Side-chain substitutions in a nanobody against ArdA

The target is an ArdA family antirestriction protein from Enterobacteriaceae.

Target sequence: MHTVTTPAVYVGTYHKYNCGSLAGQWLDVTDFDDEAEFYAACRALHADEAEPELMFQDNEGFPSDMASECHINWAFVEAFKSAEENHQAVVGGLYRRLRF

Starting nanobody, numbered sequentially rather than by an antibody scheme: QVQLVESGGGSVQAGGSLRLSCAASGNTDDISIMGWFRQGPGKEREGVASIFRRSGNTYYTDSVKGRFTISQDNAKNTIYLQMNSLKPEDTAMYFCAGKGRRPGTLDVEDEADYWGRGTQVTVSS

Computed backbone of the complex, before any changes:
């Protein structure tokens, strides 16, 4: 059985962090088609700031060197998506065979 | 349903220390962030410190850096605020707050989902 934590980050801003604000949101990074769509969603979360300086205040589902406070290794995200798709295809095929 | 209960408030002279506790009960597995807010006389409520439950990452407002320390005991579902070198400006009602993982809307102004009733801290000069 395969159990893997889906990559996610808590998206805040340095401004809100420095003001002691908890404002922000967890985003599942794999829900986005590409890096540009992900960053656009991050900025939309903080549209009250004219030029939000994004801060990834926490993360899960990343190896220790694949995400930081200011950076996400997008190659890892794409590899994760590809592995998920292959796993689903294998499970689907096995299921169909069992129906015989 | 989550309940947060603060304790440890009181009166202390400037330069003294206090340790606040906040015990969480109920569906605490949904809480991803816990923290402390305070509201002084005639002031708006402001954030003080926060901690991410799983990673232990901590964040502080500038006015308390180096003096206050937030910590957690996940076995007890409790966070703490160690307040050292207290100043009269730290006098406030201190509130424990928690933020869940479940997204409701993309509303960045939502500071916290759960709030305690508060504990008073009074620092005399």
């Amino acid at each position: 059985m395969h159990t893997v934590t889906t990559p996610a980050v808590y998206v805040g801003t340095y401004h809100k962090y420095n003001c002691g604000s908890l404002a922000g949101q967890w985003l599942d990074v794999t829900d986005f088609d590409d890096e540009a769509e992900f960053y656009a969603a991050c900025r939309a979360l903080h549209a009250d700031e004219a030029e939000p300086e994004l801060m990834f205040q926490d993360n899960e589902g990343f190896p220790s060197d694949m995400a930081s406070e200011c950076h996400i290794n997008w190659a890892f995200v794409e590899a994760f998506k590809s592995a998920e798709e292959n796993h689903q295809a294998v499970v689907g095929g096995l299921y169909r065979r069992l129906r015989f | 349903q989550v309940q947060l209960v603060e304790s440890g408030g009181g009166s202390v002279q400037a330069g003294g220390s206090l340790r606040l506790s906040c015990a969480a009960s109920g569906n605490t597995d949904d809480i991803s962030i816990m923290g402390w807010f305070r509201q002084g006389p005639g002031k708006e409520r402001e954030g003080v410190a926060s901690i991410f439950r799983r990673s232990g990452n901590t964040y502080y407002t500038d006015s308390v850096k180096g003096r206050f320390t937030i910590s957690q005991d996940n076995a007890k579902n409790t966070i703490y605020l160690q307040m050292n070198s207290l100043k009269p400006e730290d006098t406030a009602m201190y509130f424990c707050a928690g933020k869940g993982r479940r997204p409701g809307t993309l509303d960045v102004e939502d500071e916290a989902d759960y709030w305690g009733r508060g504990t008073q801290v009074t620092v005399s000069s």

Every structure and outcome described here is a model's prediction, plausible but untested by experiment.

The first mutant of the nanobody is I33L/Y59F/R101K/E111D. In the starting binder, I33 in CDR1 rests on target Y10 and L22, while Y59 in CDR2 lies against target Y17, M55 and Q57 and hydrogen bonds to the Q57 backbone. In CDR3, R101 touches target W26 and forms salt bridges with D28 and E60, and E111 hydrogen bonds to target S21 and the L22 backbone. The mutant is predicted to bind worse, so the starting design remains the parent sequence, on which the next mutant is built. No reliable pose emerges, but even conservative substitutions can break polar contacts: phenylalanine lacks tyrosine's hydroxyl, and aspartate has less reach than glutamate.

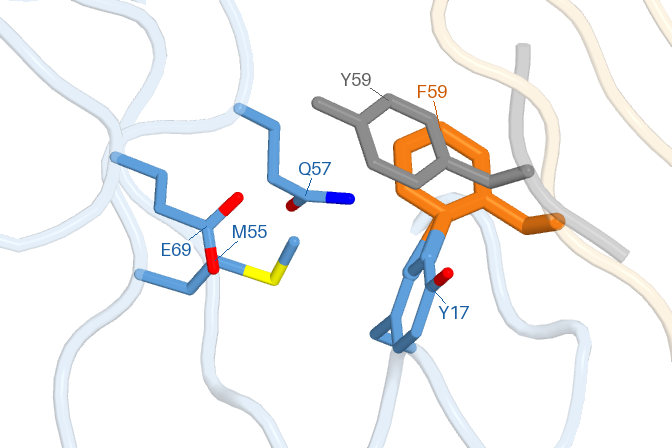
Y59F beside target Y17, M55 and Q57, with the old side chain gray, the new one orange and target residues blue. In every panel, a dashed line is a polar contact in that particular model; only those that persist from model to model count as bonds in the text.

Next comes F52L/R54F/Y59L/V108S. Binder F52 in CDR2 sits among target Y10, W26, Q57 and D58, and R54 pairs with target E60. Y59 leans on target Y17, M55 and Q57, and V108 in CDR3 meets target L45. The calculation strongly disfavors this set and cannot place the binder with confidence. Giving up aromatic packing, a salt bridge and a hydrophobic contact together probably costs too much.

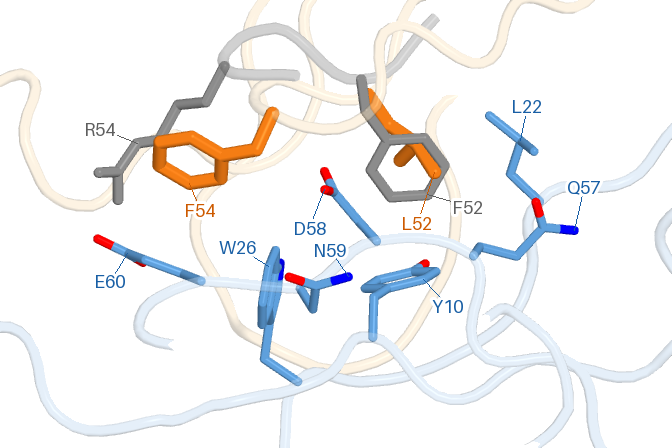
F52L and R54F near target Y10, W26, D58 and E60.

F52Y/S55L/V108Y/E111D alters the ring beside target Y10 and W26, the CDR2 serine that hydrogen bonds to target D58, and the contacts with target L45 and S21. It is expected to hurt badly. The new contacts are uncertain, though the larger side chains may crowd the interface.

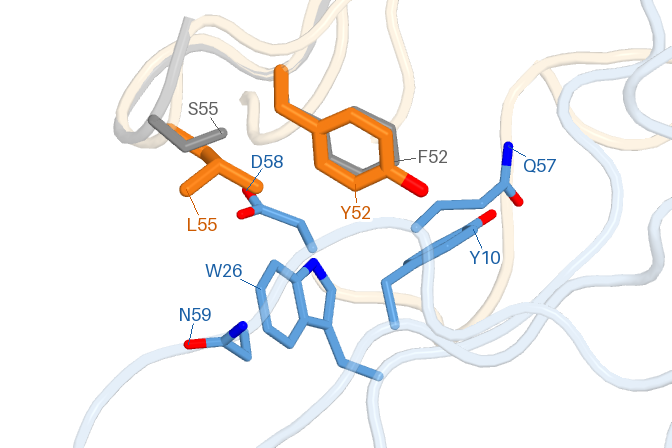
F52Y and S55L laid onto the parent's pose, near target Y10, W26 and D58.

I33L/Y59H reshapes the side chain on target Y10 and L22 and replaces the tyrosine against target Y17, M55 and Q57. This mutant is predicted to bind better and becomes the parent sequence. Binder L33 keeps the same partners, while H59 concentrates on target Y17, touching it and hydrogen bonding to both its side chain and its backbone. Histidine can donate and accept hydrogen bonds, which plausibly suits this spot, but neither substitution is tested alone.

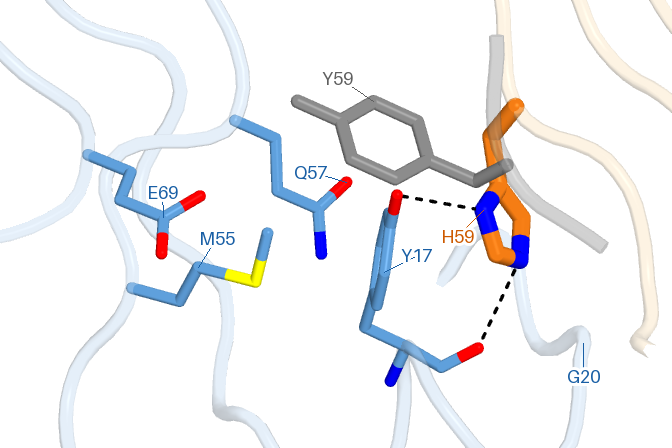
Y59H with target Y17, M55 and Q57.

In S32D/D107P/V108I, the old S32 in CDR1 hydrogen bonds to target W26, D107 in CDR3 has no steady partner, and V108 touches target G24 and L45. The calculation favors the combination, and it is carried forward. Binder I108 extends its packing to target A23 and makes a backbone hydrogen bond with L45, while P107 grazes the target helix at A44 and L45. Binder R102 and E111 gain backbone bonds to target Q25 and A23, respectively. A better-seated CDR3, perhaps stiffened by proline, seems to outweigh placing binder D32 near the like charge of target D58.

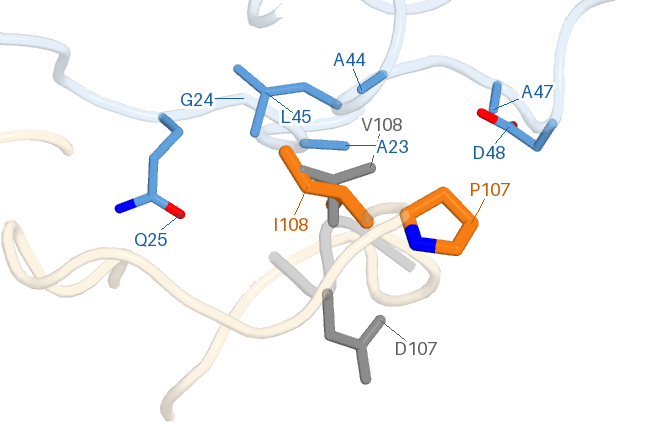
V108I and D107P near target A23, G24, A44 and L45.

K99L/I108K removes a CDR3 lysine that touches target Y10 and bonds to the G24 backbone, and replaces the isoleucine against target A23, G24 and L45. Predicted binding is much worse. Binder L99 still meets target Y10 but loses the hydrogen bond, and K108 only brushes target G24 and Q25. The backbone bonds just gained by binder R102 and E111 vanish, suggesting that the loop is unseated despite some new contacts elsewhere.

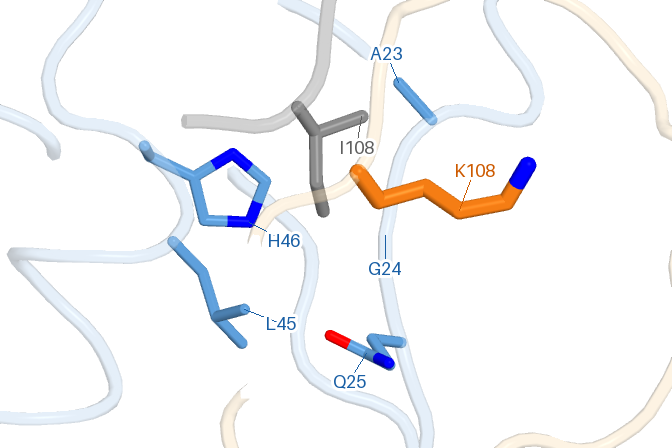
I108K with target A23, G24, Q25 and L45.

R101H/P103F/G104S/L106K lies wholly in CDR3. In the parent sequence, R101 rests on target W26 and pairs with E60, P103 and G104 skim target Q25, and L106 skims target L45. These substitutions are expected to help, and all pass into the parent sequence. Binder H101 stays on target W26 and hydrogen bonds to E60. F103 spreads over target A8, W26, L27 and D28, and S104 lies against target Q25 with a backbone bond to W26. Binder K106 remains peripheral. The likely gain is that a loosely engaged stretch of loop now covers the target's strands, with a broad ring supplying much of the surface.

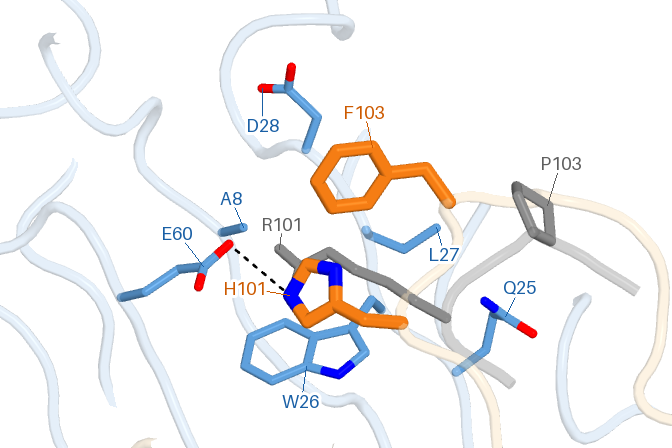
R101H and P103F against target A8, W26, L27, D28 and E60.

R54F/R102S/F103V/P107A changes the salt bridge to target E60, the residue whose backbone bonds to target Q25, the newly added ring, and the proline near target A44 and L45. The mutant is heavily disfavored by the calculation. Binder F54 finds no lasting partner, and V103 reaches only target W26 and L27. S102 bonds to target Q25 and A107 stays marginal, so the lost charge pair and reduced packing are the likelier causes.

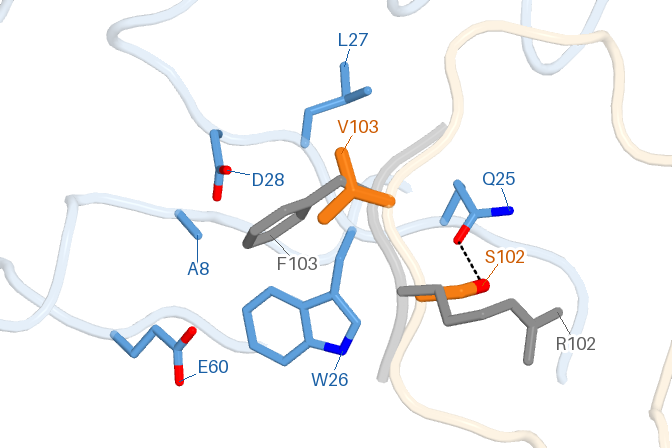
F103V and R102S near target A8, Q25, W26 and L27.

With L33V/S55D, the residues replaced are the leucine on target Y10 and L22 and the serine bonded to target D58. The pair is predicted to bind far worse. Binder V33 hardly reaches either partner, and D55 puts a negative charge beside target D58, which also loses its hydrogen bond from binder N57. Both looser packing and repulsion probably contribute.

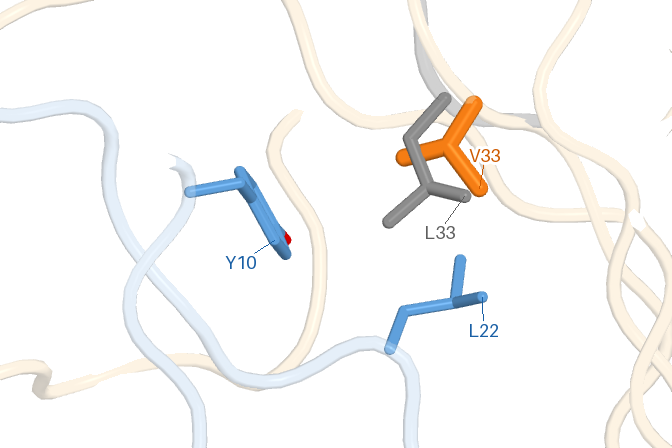
L33V with target Y10 and L22.

F52E/S55R/P107A/E111D puts charges in place of the ring among target Y10, W26, Q57 and D58 and the serine bonded to D58. It also alters the residues near target A44 and S21. The calculation disfavors it by a wide margin and yields no dependable pose. A glutamate at binder position 52 would lose aromatic packing and might be repelled by target D58.

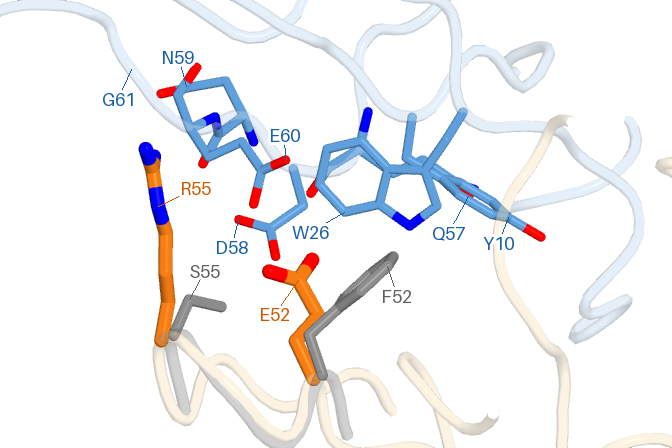
F52E and S55R laid onto the parent's pose, near target Y10, W26, D58 and E60.

In G35K/N57Q/T58S/E111D, the original G35 in CDR1 lightly touches target L22. In CDR2, N57 hydrogen bonds to target D58 and T58 grazes target Y17, while E111 in CDR3 holds target S21 and L22. This is expected to hurt greatly. The model settles on no arrangement, so the cause is unclear, though a lysine may not fit where glycine stood.

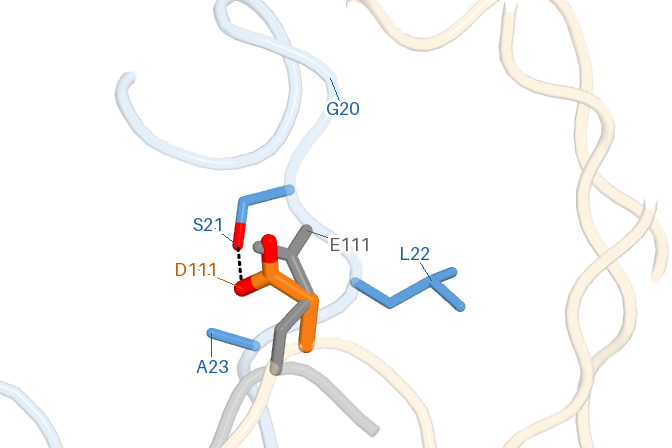
E111D beside target S21, L22 and A23.

L33W/R102H/P107M replaces the leucine against target Y10 and L22, the arginine with a backbone bond to target Q25, and the proline by the target helix. Much worse binding is predicted, with no trustworthy pose. Tryptophan may be too bulky for the space that leucine fills, although the CDR3 changes could also be responsible.

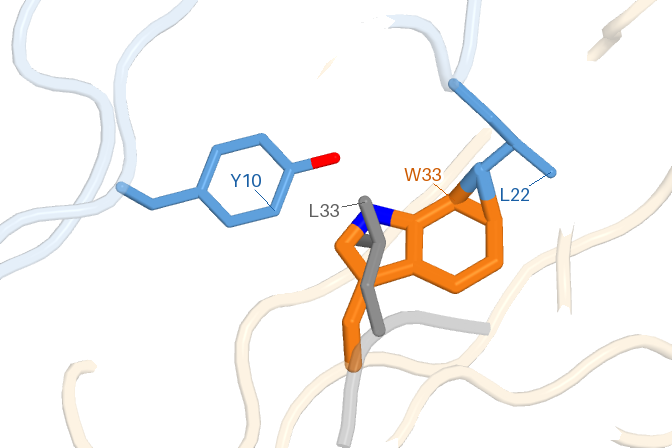
L33W with target Y10 and L22.

F52Y/H101L/S104Y changes residues that all contact target W26: binder F52 and H101 through their rings, and S104 through its backbone. H101 also bonds to target E60. The mutant is strongly disfavored by the calculation, and its placement is uncertain. Leucine's side chain cannot make that hydrogen bond, and the tyrosines may overfill the space around target W26.

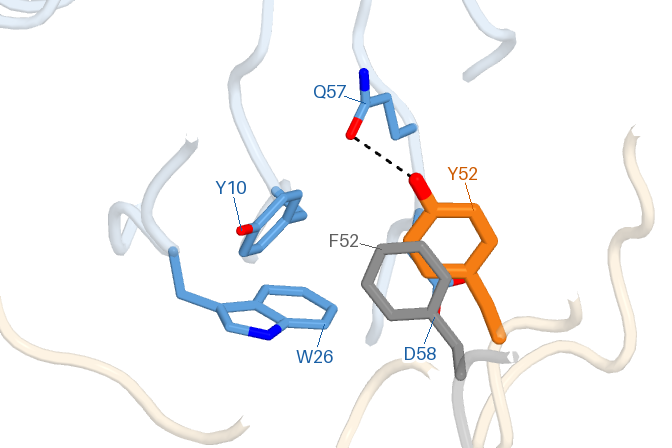
F52Y among target Y10, W26, Q57 and D58.

F52I/F103L/P107M swaps the rings on target Y10 and W26 and on target A8 and W26 to D28 for aliphatic chains, and replaces the proline near target L45. It is predicted to bind far worse. No clear pose is available, but the result hints that hydrophobicity alone cannot stand in for phenylalanine's flat shape.

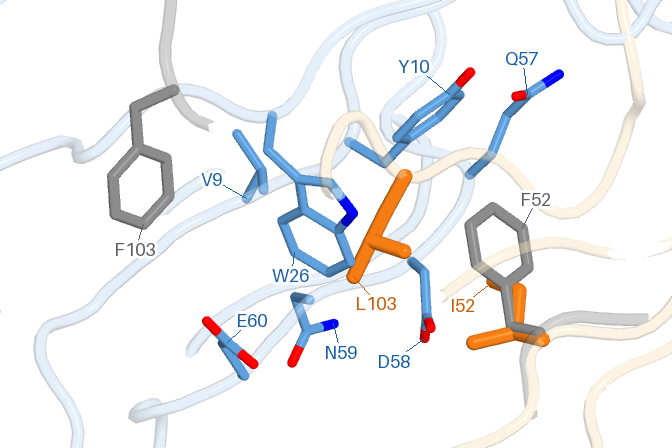
F103L and F52I laid onto the parent's pose, near target Y10, W26, Q57 and D58.

L33V/F103I/S104G/I108V trims the side chains that meet, in turn, target Y10 and L22, the strands around W26, Q25, and the patch from A23 to Q25 with L45 and H46. The trimming is expected to hurt. Binder V33 loses target Y10, I103 merely brushes target Q25, and G104 bonds to Q25 in place of W26. V108 keeps target A23, G24 and L45 but gives up Q25 and H46. New contacts elsewhere apparently fail to make up for the thinner packing.

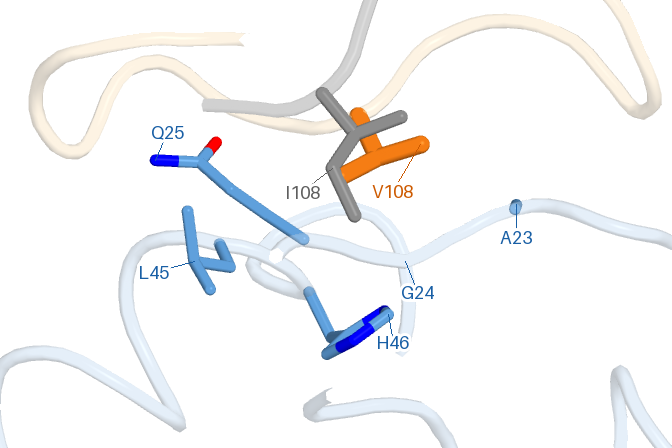
I108V with target A23, G24, Q25, L45 and H46.

F52M/S55G/H101R/S104G changes the CDR2 ring on target Y10, W26, Q57 and D58 and the serine bonded to D58. It also returns binder H101 and S104, both on target W26, to their starting identities. The calculation sharply disfavors it. Binder M52 touches only target D58, G55 has no stable contact, R101 meets target W26 without engaging E60, and G104 loses the backbone bond to W26. Both loops appear to lose their grip.

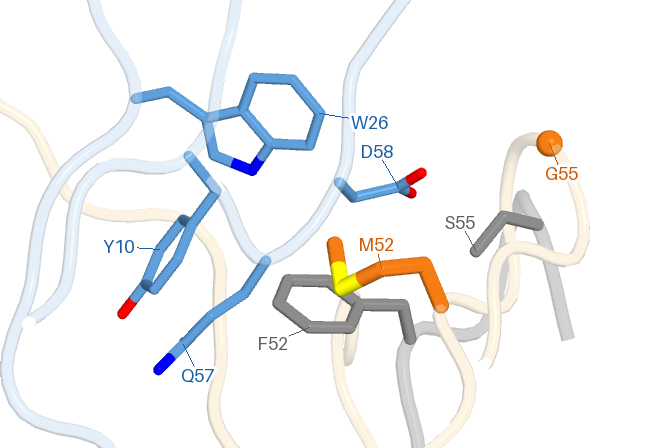
F52M and S55G near target Y10, W26, Q57 and D58.

S104K/P107V/I108A/E111D acts on the CDR3 contacts with target Q25 and W26, the helix at A44, the patch between A23 and L45, and S21. Binding is predicted to be worse. Binder K104 loses the bond to target W26, V107 remains marginal, and A108 keeps its backbone bond to target L45 but packs against only A23 and G24. D111 still bonds to target S21, so the losses at binder positions 104 and 108 are the more plausible explanation.

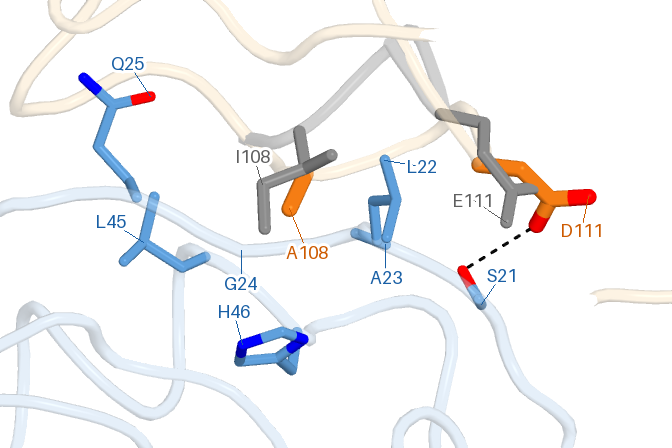
I108A and E111D near target S21, A23, G24 and L45.

H59Y/H101K/S104G/I108V replaces the histidines bonded to target Y17 and E60, the serine on target Q25, and the isoleucine that reaches target L45 and H46. It is expected to hurt severely. Binder Y59 recovers its original contacts, K101 forms a salt bridge with target E60, G104 keeps the backbone bond to target W26, and V108 still meets target L45. The hydrogen bonds to target Y17 and contacts with Q25 and H46 are lost, but these changes do not fully explain so large a drop.

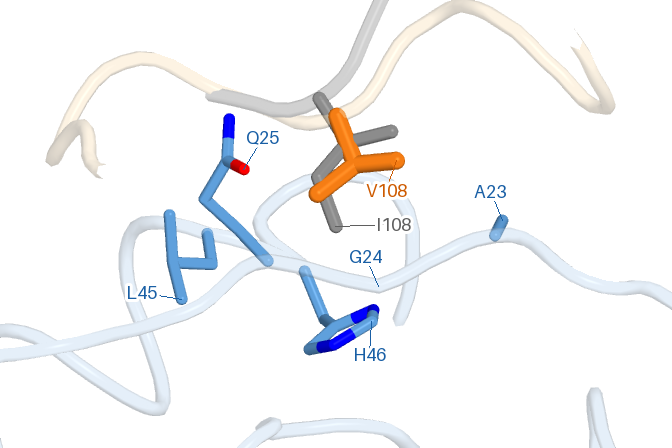
I108V beside target A23, G24, Q25, L45 and H46.

The best design overall combines I33L/Y59H, S32D/D107P/V108I and R101H/P103F/G104S/L106K. It is predicted to bind far better than the starting nanobody, and its interface is modelled with confidence.

Final sequence: QVQLVESGGGSVQAGGSLRLSCAASGNTDDIDLMGWFRQGPGKEREGVASIFRRSGNTHYTDSVKGRFTISQDNAKNTIYLQMNSLKPEDTAMYFCAGKGHRFSTKPIEDEADYWGRGTQVTVSS

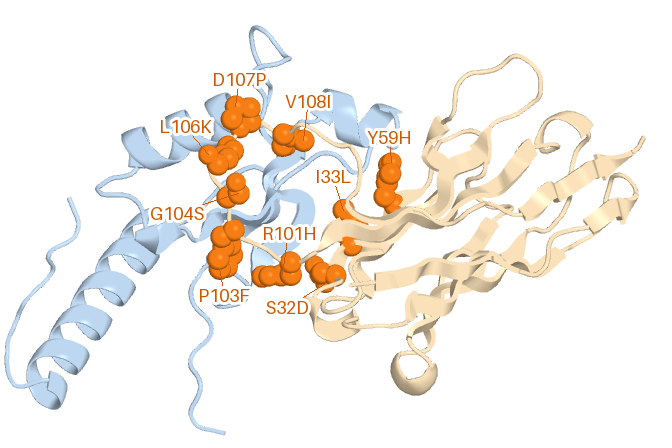
The final complex, with the target pale blue, the binder pale orange and the side chains that differ from the start as orange spheres.

The predictions favor a binder that covers target Y10, L22 and W26 with well-fitted nonpolar side chains: leucine at binder position 33 and phenylalanine at 52 and 103. They also favor isoleucine at 108, between target A23 and L45, with proline beside it at 107. Around this packing they prefer specific polar partners: binder H59 for target Y17, R54 and H101 for target E60, S55 and N57 for target D58, K99 for the target G24 backbone, S104 for target Q25 and W26, and E111 for target S21.

The calculations argue against replacing binder F52 or S55, shrinking the side chains at 33, 103 or 108, and putting tryptophan at 33 or lysine at 108. Acidic residues at 52 or 55, close to target D58, are also disfavored, although binder D32 is tolerated nearby. Because every mutant combines several substitutions, each of these preferences is an inference from the group.